Designing a minibinder for a streptococcal GIY-YIG nuclease family protein

The surface this binder covers is a patch of strands, short helices and a loop, rich in tyrosines and positively charged side chains. It belongs to a GIY-YIG nuclease family protein from an unclassified Streptococcus, and the sequence used may be a single domain. Every structure and outcome here is calculated, and none is measured.

Target sequence: MVKETKAYLYVLRCRDNSLYTGYTTNIDRRLKTHQTGKGAKYTKSRLPVELIYWESFDSKSQAMSAESLFKQKTRRQKLDYIASKTASFKD

Starting binder: NNKGKGDSDDGKRKRRIIRILFEIIMFLDNLVLNANDRIMDIDEELKEEDSKKEKAKKKALKAILKAIIKILDAMQDVLEALIEKVKAQ

This is the structural model for those sequences.
Amino acid sequence: MVKETKAYLYVLRCRDNSLYTGYTTNIDRRLKTHQTGKGAKYTKSRLPVELIYWESFDSKSQAMSAESLFKQKTRRQKLDYIASKTASFKD
Amino acid sequence: NNKGKGDSDDGKRKRRIIRILFEIIMFLDNLVLNANDRIMDIDEELKEEDSKKEKAKKKALKAILKAIIKILDAMQDVLEALIEKVKAQ
Repeated sequence: MVKETKAYLYVLRCRDNSLYTGYTTNIDRRLKTHQTGKGAKYTKSRLPVELIYWESFDSKSQAMSAESLFKQKTRRQKLDYIASKTASFKD
Repeated sequence: NNKGKGDSDDGKRKRRIIRILFEIIMFLDNLVLNANDRIMDIDEELKEEDSKKEKAKKKALKAILKAIIKILDAMQDVLEALIEKVKAQ
């Protein structure tokens, strides 16, 4: 059986309100790594961090491309993008 | 020589340099985190691998990834020290 590996773009809000963007194939493991202060120097000094956005992709390549494009956005553009995506998630 | 520039230009340049250095640290964080995730995946793959040839290849890749992480960590230490030096100016 061939397993498809989904990948994720994710965004953290740090204690100083800065945004950290990354990609991963295991979002729960990655978030735990950030929150324990191991492996990421930027977020370690800015704990606690909060996962404020994630988006799934069908491949690692697609998630990497999405991460690259997201990192090119200004802070305002990043927050607007996140708001537009979460607004469609209405109750 | 930039020593004759006004204080507001120096302040803006200093903040810009610090921002760029942090962006580089964040980029390197992503590389380190992804390399560590790959090492964790290799460790799981090794538990189920029957081929001695494929085990050797995966162990070699793991060793390369570990060496890369050490280099990236050292680069980040230099960048953090540079940030502190710029802040102290």

The 89-residue minibinder meets the target with two helices. The first runs past the target's Tyr42, Tyr20, Tyr23, Arg30 and Arg29, and the second lies beside its Lys41. Each design applies substitutions to the current lead, the best binder so far, and is compared with it.

Problem: What does I25A, in the binder's first helix, do?

Solution: Computed binding goes down. The binder's Ile25 rests against the target's Tyr42, while alanine makes no lasting contact, and the binder's Phe22 also loses touch with the target's Arg46. A lone methyl group is probably too short to cover the tyrosine ring.

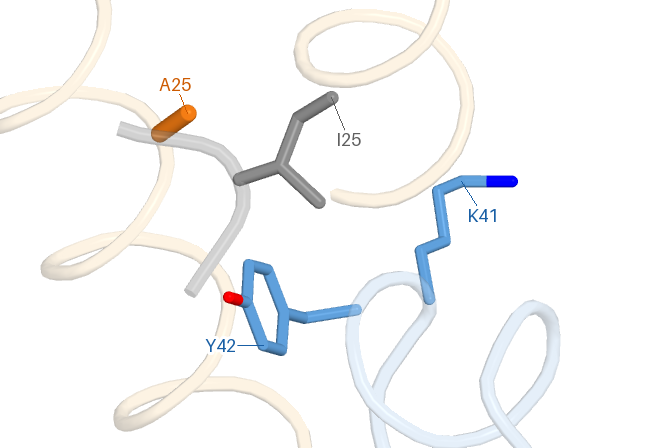
I25A near the target's Lys41 and Tyr42, with the old side chain gray, the new one orange and target residues blue. Here and below, any dashes link polar atoms that lie close in one sampled model; the description keeps to bonds found in a majority of the models.

Problem: How does F22N, a turn earlier in that helix, fare?

Solution: It ranks higher and becomes the current lead. Phenylalanine lies against the target's Tyr42 and Arg46, and asparagine keeps only Tyr42. The contacts do not explain the gain, though a small polar group may suit this edge of the interface better than a large hydrophobic ring.

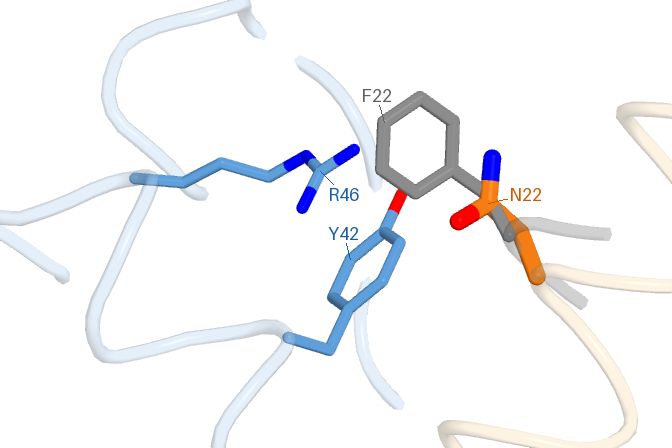
F22N with the target's Tyr42 and Arg46.

Problem: What happens with N34H, further along the first helix?

Solution: This design ranks lower. The binder's Asn34 hydrogen-bonds to the target's Tyr23 and Arg30. Histidine keeps the bond to Arg30 but merely leans on Tyr23, and the binder's Leu33 loses contact with the target's Gly39. The compact amide seems better shaped to serve both partners.

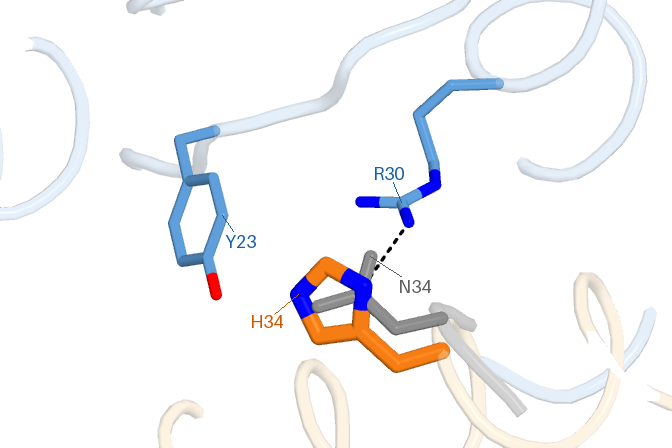
N34H with the target's Tyr23 and Arg30.

Problem: What is the effect of D37R in the first helix?

Solution: Computed binding goes down sharply. The binder's Asp37 forms salt bridges with the target's Arg29 and Arg30, and with arginine in its place the binder cannot be positioned reliably. The likely cause is that a positive charge now faces the positive charges that aspartate complemented.

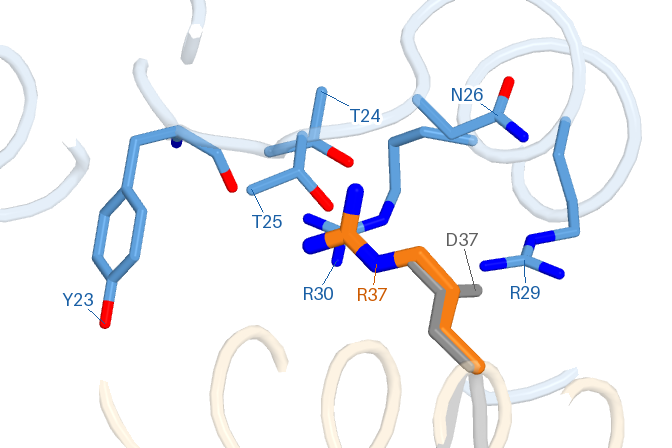
D37R, overlaid on the earlier design's pose, with the target's Tyr23, Thr24, Arg29 and Arg30.

Problem: Where does E80T, in the binder's second helix, rank?

Solution: About level with the current lead, which stays. Glutamate lies against the target's Lys41, whereas the shorter threonine has no persistent partner. The binder's Asp37 also stops packing against the target's Arg29. Neither contact appears to count for much here.

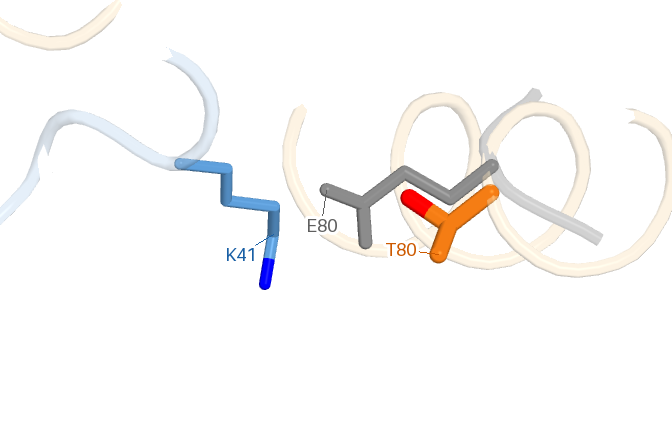
E80T with the target's Lys41.

Problem: What does L33E, in the first helix, change?

Solution: The design ranks far lower. The binder's Leu33 nestles among the target's Arg30, Thr33, Gly39 and Ala40. Glutamate instead hydrogen-bonds to the target's Tyr10, Tyr20 and His34 and forms a salt bridge with Arg30, while the binder's Asp37 loses its packing on the target's Arg29. Burying a charge means stripping away its water, and the new bonds probably fail to repay that cost or replace leucine's fit.

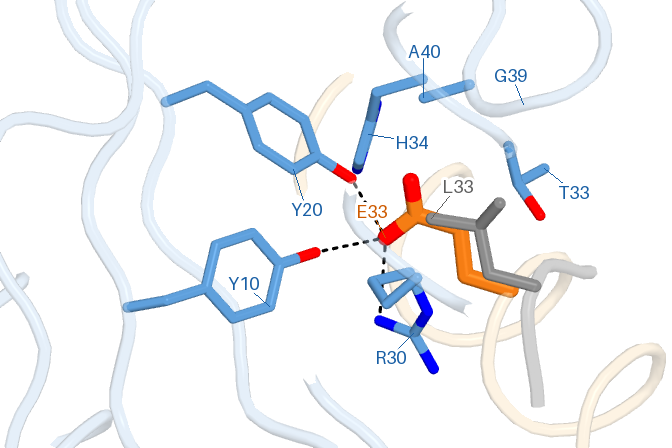
L33E with the target's Tyr10, Tyr20, Arg30, Thr33, His34, Gly39 and Ala40.

Problem: How does the binder respond to Q76G in its second helix?

Solution: Computed binding goes up, and this design takes over as the current lead. Glutamine presses against the target's Lys41, which glycine only grazes. Glycine usually destabilizes helices, and the contacts offer no clear explanation. One possibility is that the lysine gains room.

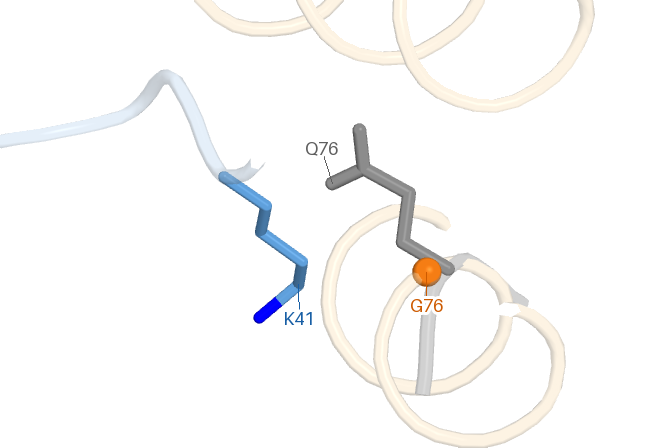
Q76G with the target's Lys41.

Problem: What do N30G and N36I in the first helix do together with D73S in the second?

Solution: The combination ranks higher, so all three carry forward. The binder's Asn30 hydrogen-bonds to the target's Tyr20, Glu67 and Thr21 backbone, while glycine just brushes Tyr20. Binder position 36 goes from no stable contact to an isoleucine resting on the target's Thr33. At position 73, a salt bridge to the target's Lys41 becomes a hydrogen bond.

Nearby, the binder's Asp37 gains a hydrogen bond to the target's Thr24, and its Leu33 loses the target's Gly39. Added hydrophobic contact or a closer-sitting helix could help, but no single substitution can take the credit.

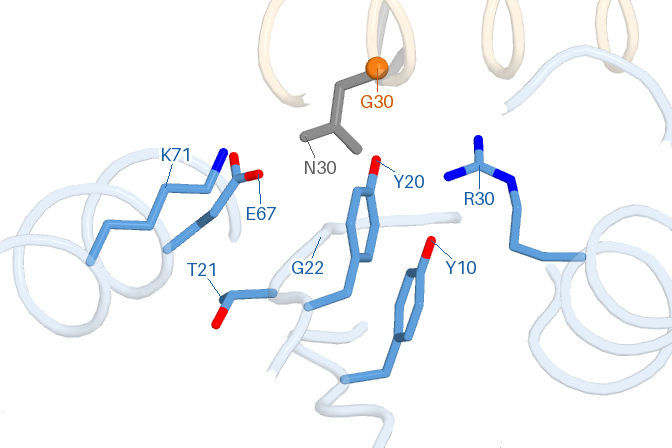
N30G with the target's Tyr10, Tyr20, Thr21, Glu67 and Lys71.

Problem: What comes of M40K in the first helix?

Solution: Computed binding holds about steady, and the current lead is kept. Methionine and lysine both lie along the target's Arg29. Lysine's hydrocarbon stem can plausibly stand in for methionine while its charged tip points toward water.

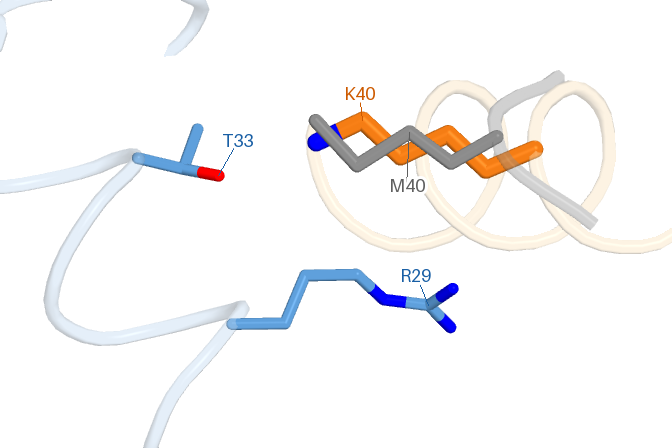
M40K with the target's Arg29 and Thr33.

Problem: How does M26F, also in the first helix, compare?

Solution: It ranks lower. The binder's Met26 touches the target's Tyr20 and Tyr42. Phenylalanine keeps both and reaches the target's Thr21 and Lys71, while the binder's Asp29 picks up contact with the target's Lys41. The added contacts do not account for the drop, but flexible methionine may fit the tyrosines better than a rigid ring.

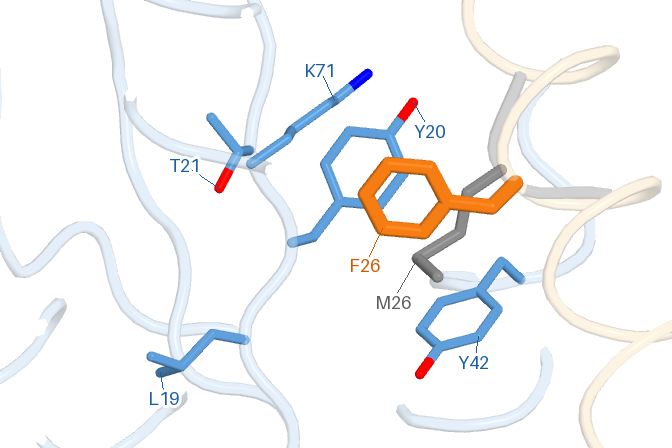
M26F with the target's Tyr20, Thr21, Tyr42 and Lys71.

Problem: What does G76Q, restoring the starting residue in the second helix, do?

Solution: Computed binding goes down. Glutamine again leans on the target's Lys41, which glycine hardly reaches, and the binder's Asp29 gains packing against the target's Tyr42. The preference for glycine thus holds in both directions and in two backgrounds, even though glutamine makes more contact.

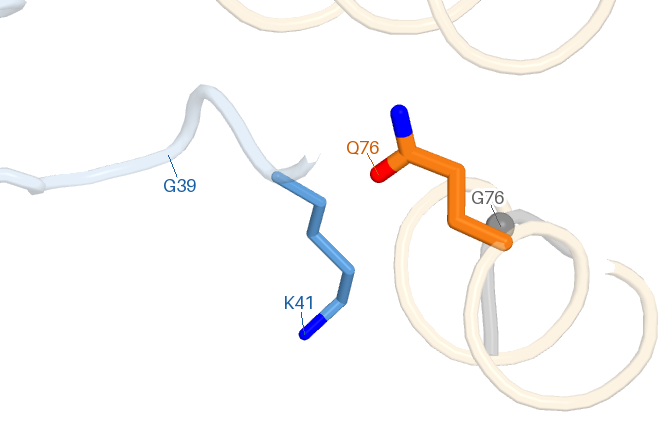
G76Q with the target's Gly39 and Lys41.

Problem: What follows from L33M and D37K in the first helix, plus E80D in the second?

Solution: This design ranks far lower, and the binder adopts a different pose. Its position 33 leaves the target's Arg30, Thr33 and Ala40 for a patch including Leu19, Ile52 and Leu79. Its Lys37 pairs with the target's Glu50 instead of Arg29 and Arg30, and its Asp80 trades the target's Lys41 for Arg76. Given D37R, the charge reversal is the main suspect, although this design cannot separate the substitutions.

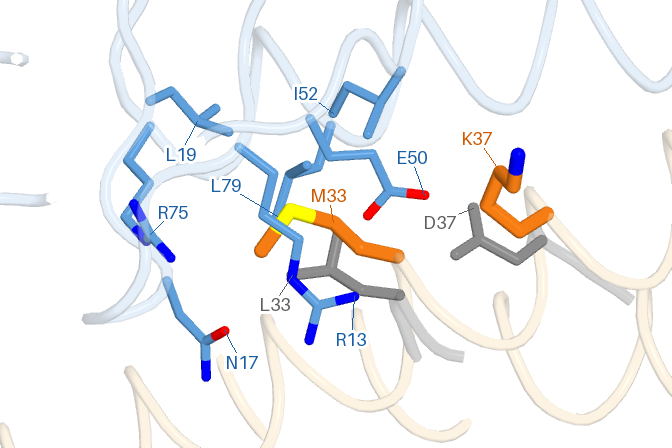
L33M and D37K, with the earlier binder overlaid on this design's pose, near the target's Arg13, Leu19, Glu50, Ile52 and Leu79.

Problem: How do N22T and M40K in the first helix fare alongside E80D in the second?

Solution: Computed binding goes down steeply, and the pose shifts. Binder positions 22 and 80 let go of the target's Tyr42 and Lys41, respectively. Lys40 of the binder leaves the target's Arg29 to touch Thr86 and hydrogen-bond to the Ile52 backbone. The binder's Ile25 also loses the target's Tyr42, and its Asp29 stops packing on Tyr20. M40K alone is neutral, so the cause probably involves the other substitutions or the combination.

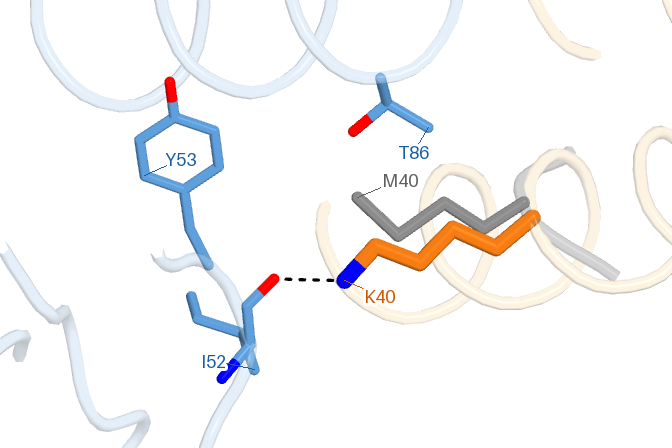
M40K, with the earlier binder overlaid on this design's pose, near the target's Ile52, Tyr53 and Thr86.

Problem: Where does M40L in the first helix rank when joined by I64E and G76Q in the second?

Solution: Below the current lead. Leucine keeps methionine's contact with the target's Arg29, and binder position 64 has no regular target contact before or after. Glutamine returns to the target's Lys41, and the binder's Asp29 again meets the target's Tyr42. G76Q ranks lower by itself and may be enough to explain this, leaving the other two unresolved.

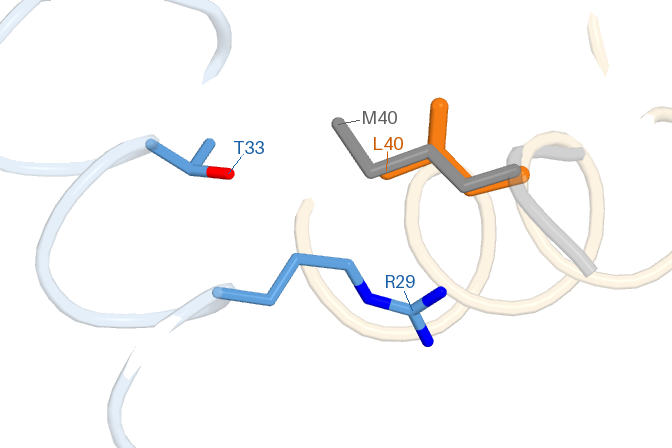
M40L with the target's Arg29 and Thr33.

Problem: What does D37Q do in the first helix?

Solution: Computed binding goes down by a large margin. Aspartate's salt bridges to the target's Arg29 and Arg30 disappear, as does its hydrogen bond to Thr24. The binder settles into another pose, with glutamine holding no lasting contact. Since a neutral replacement also fares badly, avoiding repulsion seems insufficient: the site appears to want a short, negatively charged side chain.

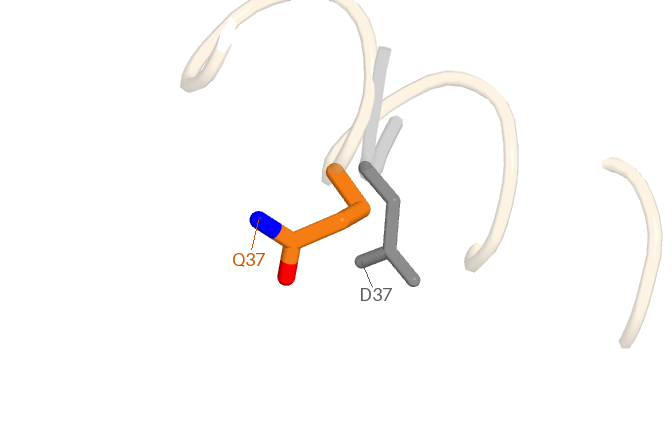
D37Q, with the earlier binder overlaid on this design's pose and no target residue near enough to draw.

Problem: What is the effect of E80D alone in the second helix?

Solution: The ranking is essentially unchanged, and the current lead stays. Glutamate rests on the target's Lys41, while the shorter aspartate scarcely meets it. As with threonine, that contact looks dispensable. With M40K and E80D each neutral, their earlier drop alongside N22T points to that substitution or to a combined effect.

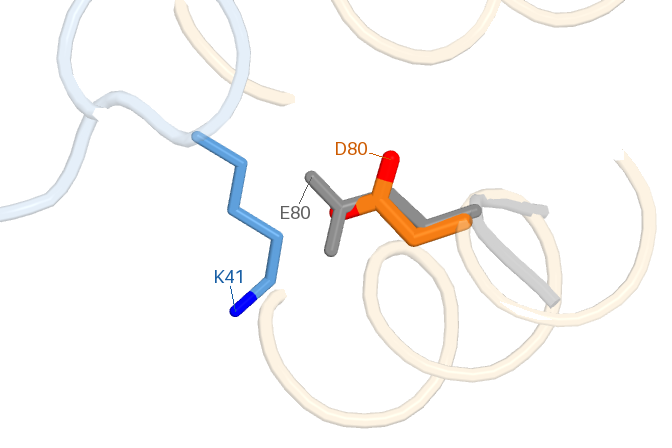
E80D with the target's Lys41.

Problem: How does S73W, in the second helix, turn out?

Solution: Computed binding stays about the same, so serine is kept. Serine hydrogen-bonds to the target's Lys41, whereas tryptophan spreads over its Lys38, Gly39, Ala40, Lys41 and Lys44. The binder's Ile25 gains contact with that Lys41, its Glu80 forms a salt bridge there, and its Leu33 regains the target's Gly39. The contacts leave the lack of gain unexplained, though covering an exposed, polar loop may be worth little.

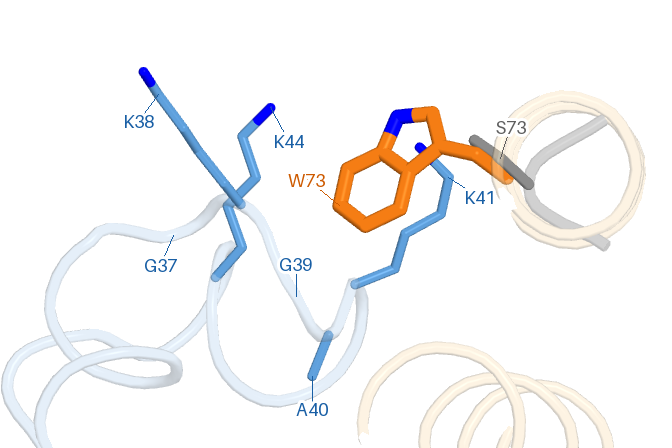
S73W with the target's Lys38, Gly39, Ala40, Lys41 and Lys44.

The best design overall carries F22N, N30G, N36I, D73S and Q76G. It ranks far higher than the starting binder, and its interface is predicted with confidence.

Final binder: NNKGKGDSDDGKRKRRIIRILNEIIMFLDGLVLNAIDRIMDIDEELKEEDSKKEKAKKKALKAILKAIIKILSAMGDVLEALIEKVKAQ

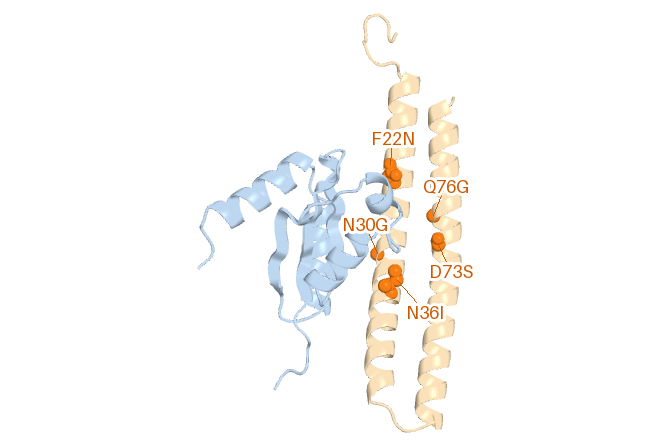
The final complex, with the target pale blue, the binder pale orange and side chains that differ from the start as orange spheres.

The predictions favor a binder anchored by its first helix. Most clearly, they call for aspartate at binder position 37, facing the target's Arg29 and Arg30, and hydrophobic leucine at 33, against the target's Arg30, Thr33 and Ala40. They also prefer the binder's Asn34 for bonding to the target's Tyr23 and Arg30, and its Ile25 and flexible Met26 for covering Tyr42. The binder's Asp29 bonds to the target's Lys41 and Tyr42 backbone, and its Asp41 and Asp77 pair with the target's Arg29 and Lys41, respectively, though none of these three is varied.

Smaller residues are favored at binder positions 22 (asparagine) and 76 (glycine), while the binder's Gly30, Ile36 and Ser73 are supported as a group. Positions 40, 73 and 80 tolerate the single replacements tried. The changes to avoid, by these predictions, are removing or reversing the charge at 37, burying an acid at 33, trimming 25 to alanine, and placing rings at 26 or 34. On this surface, extra contacts alone do not reliably raise computed binding.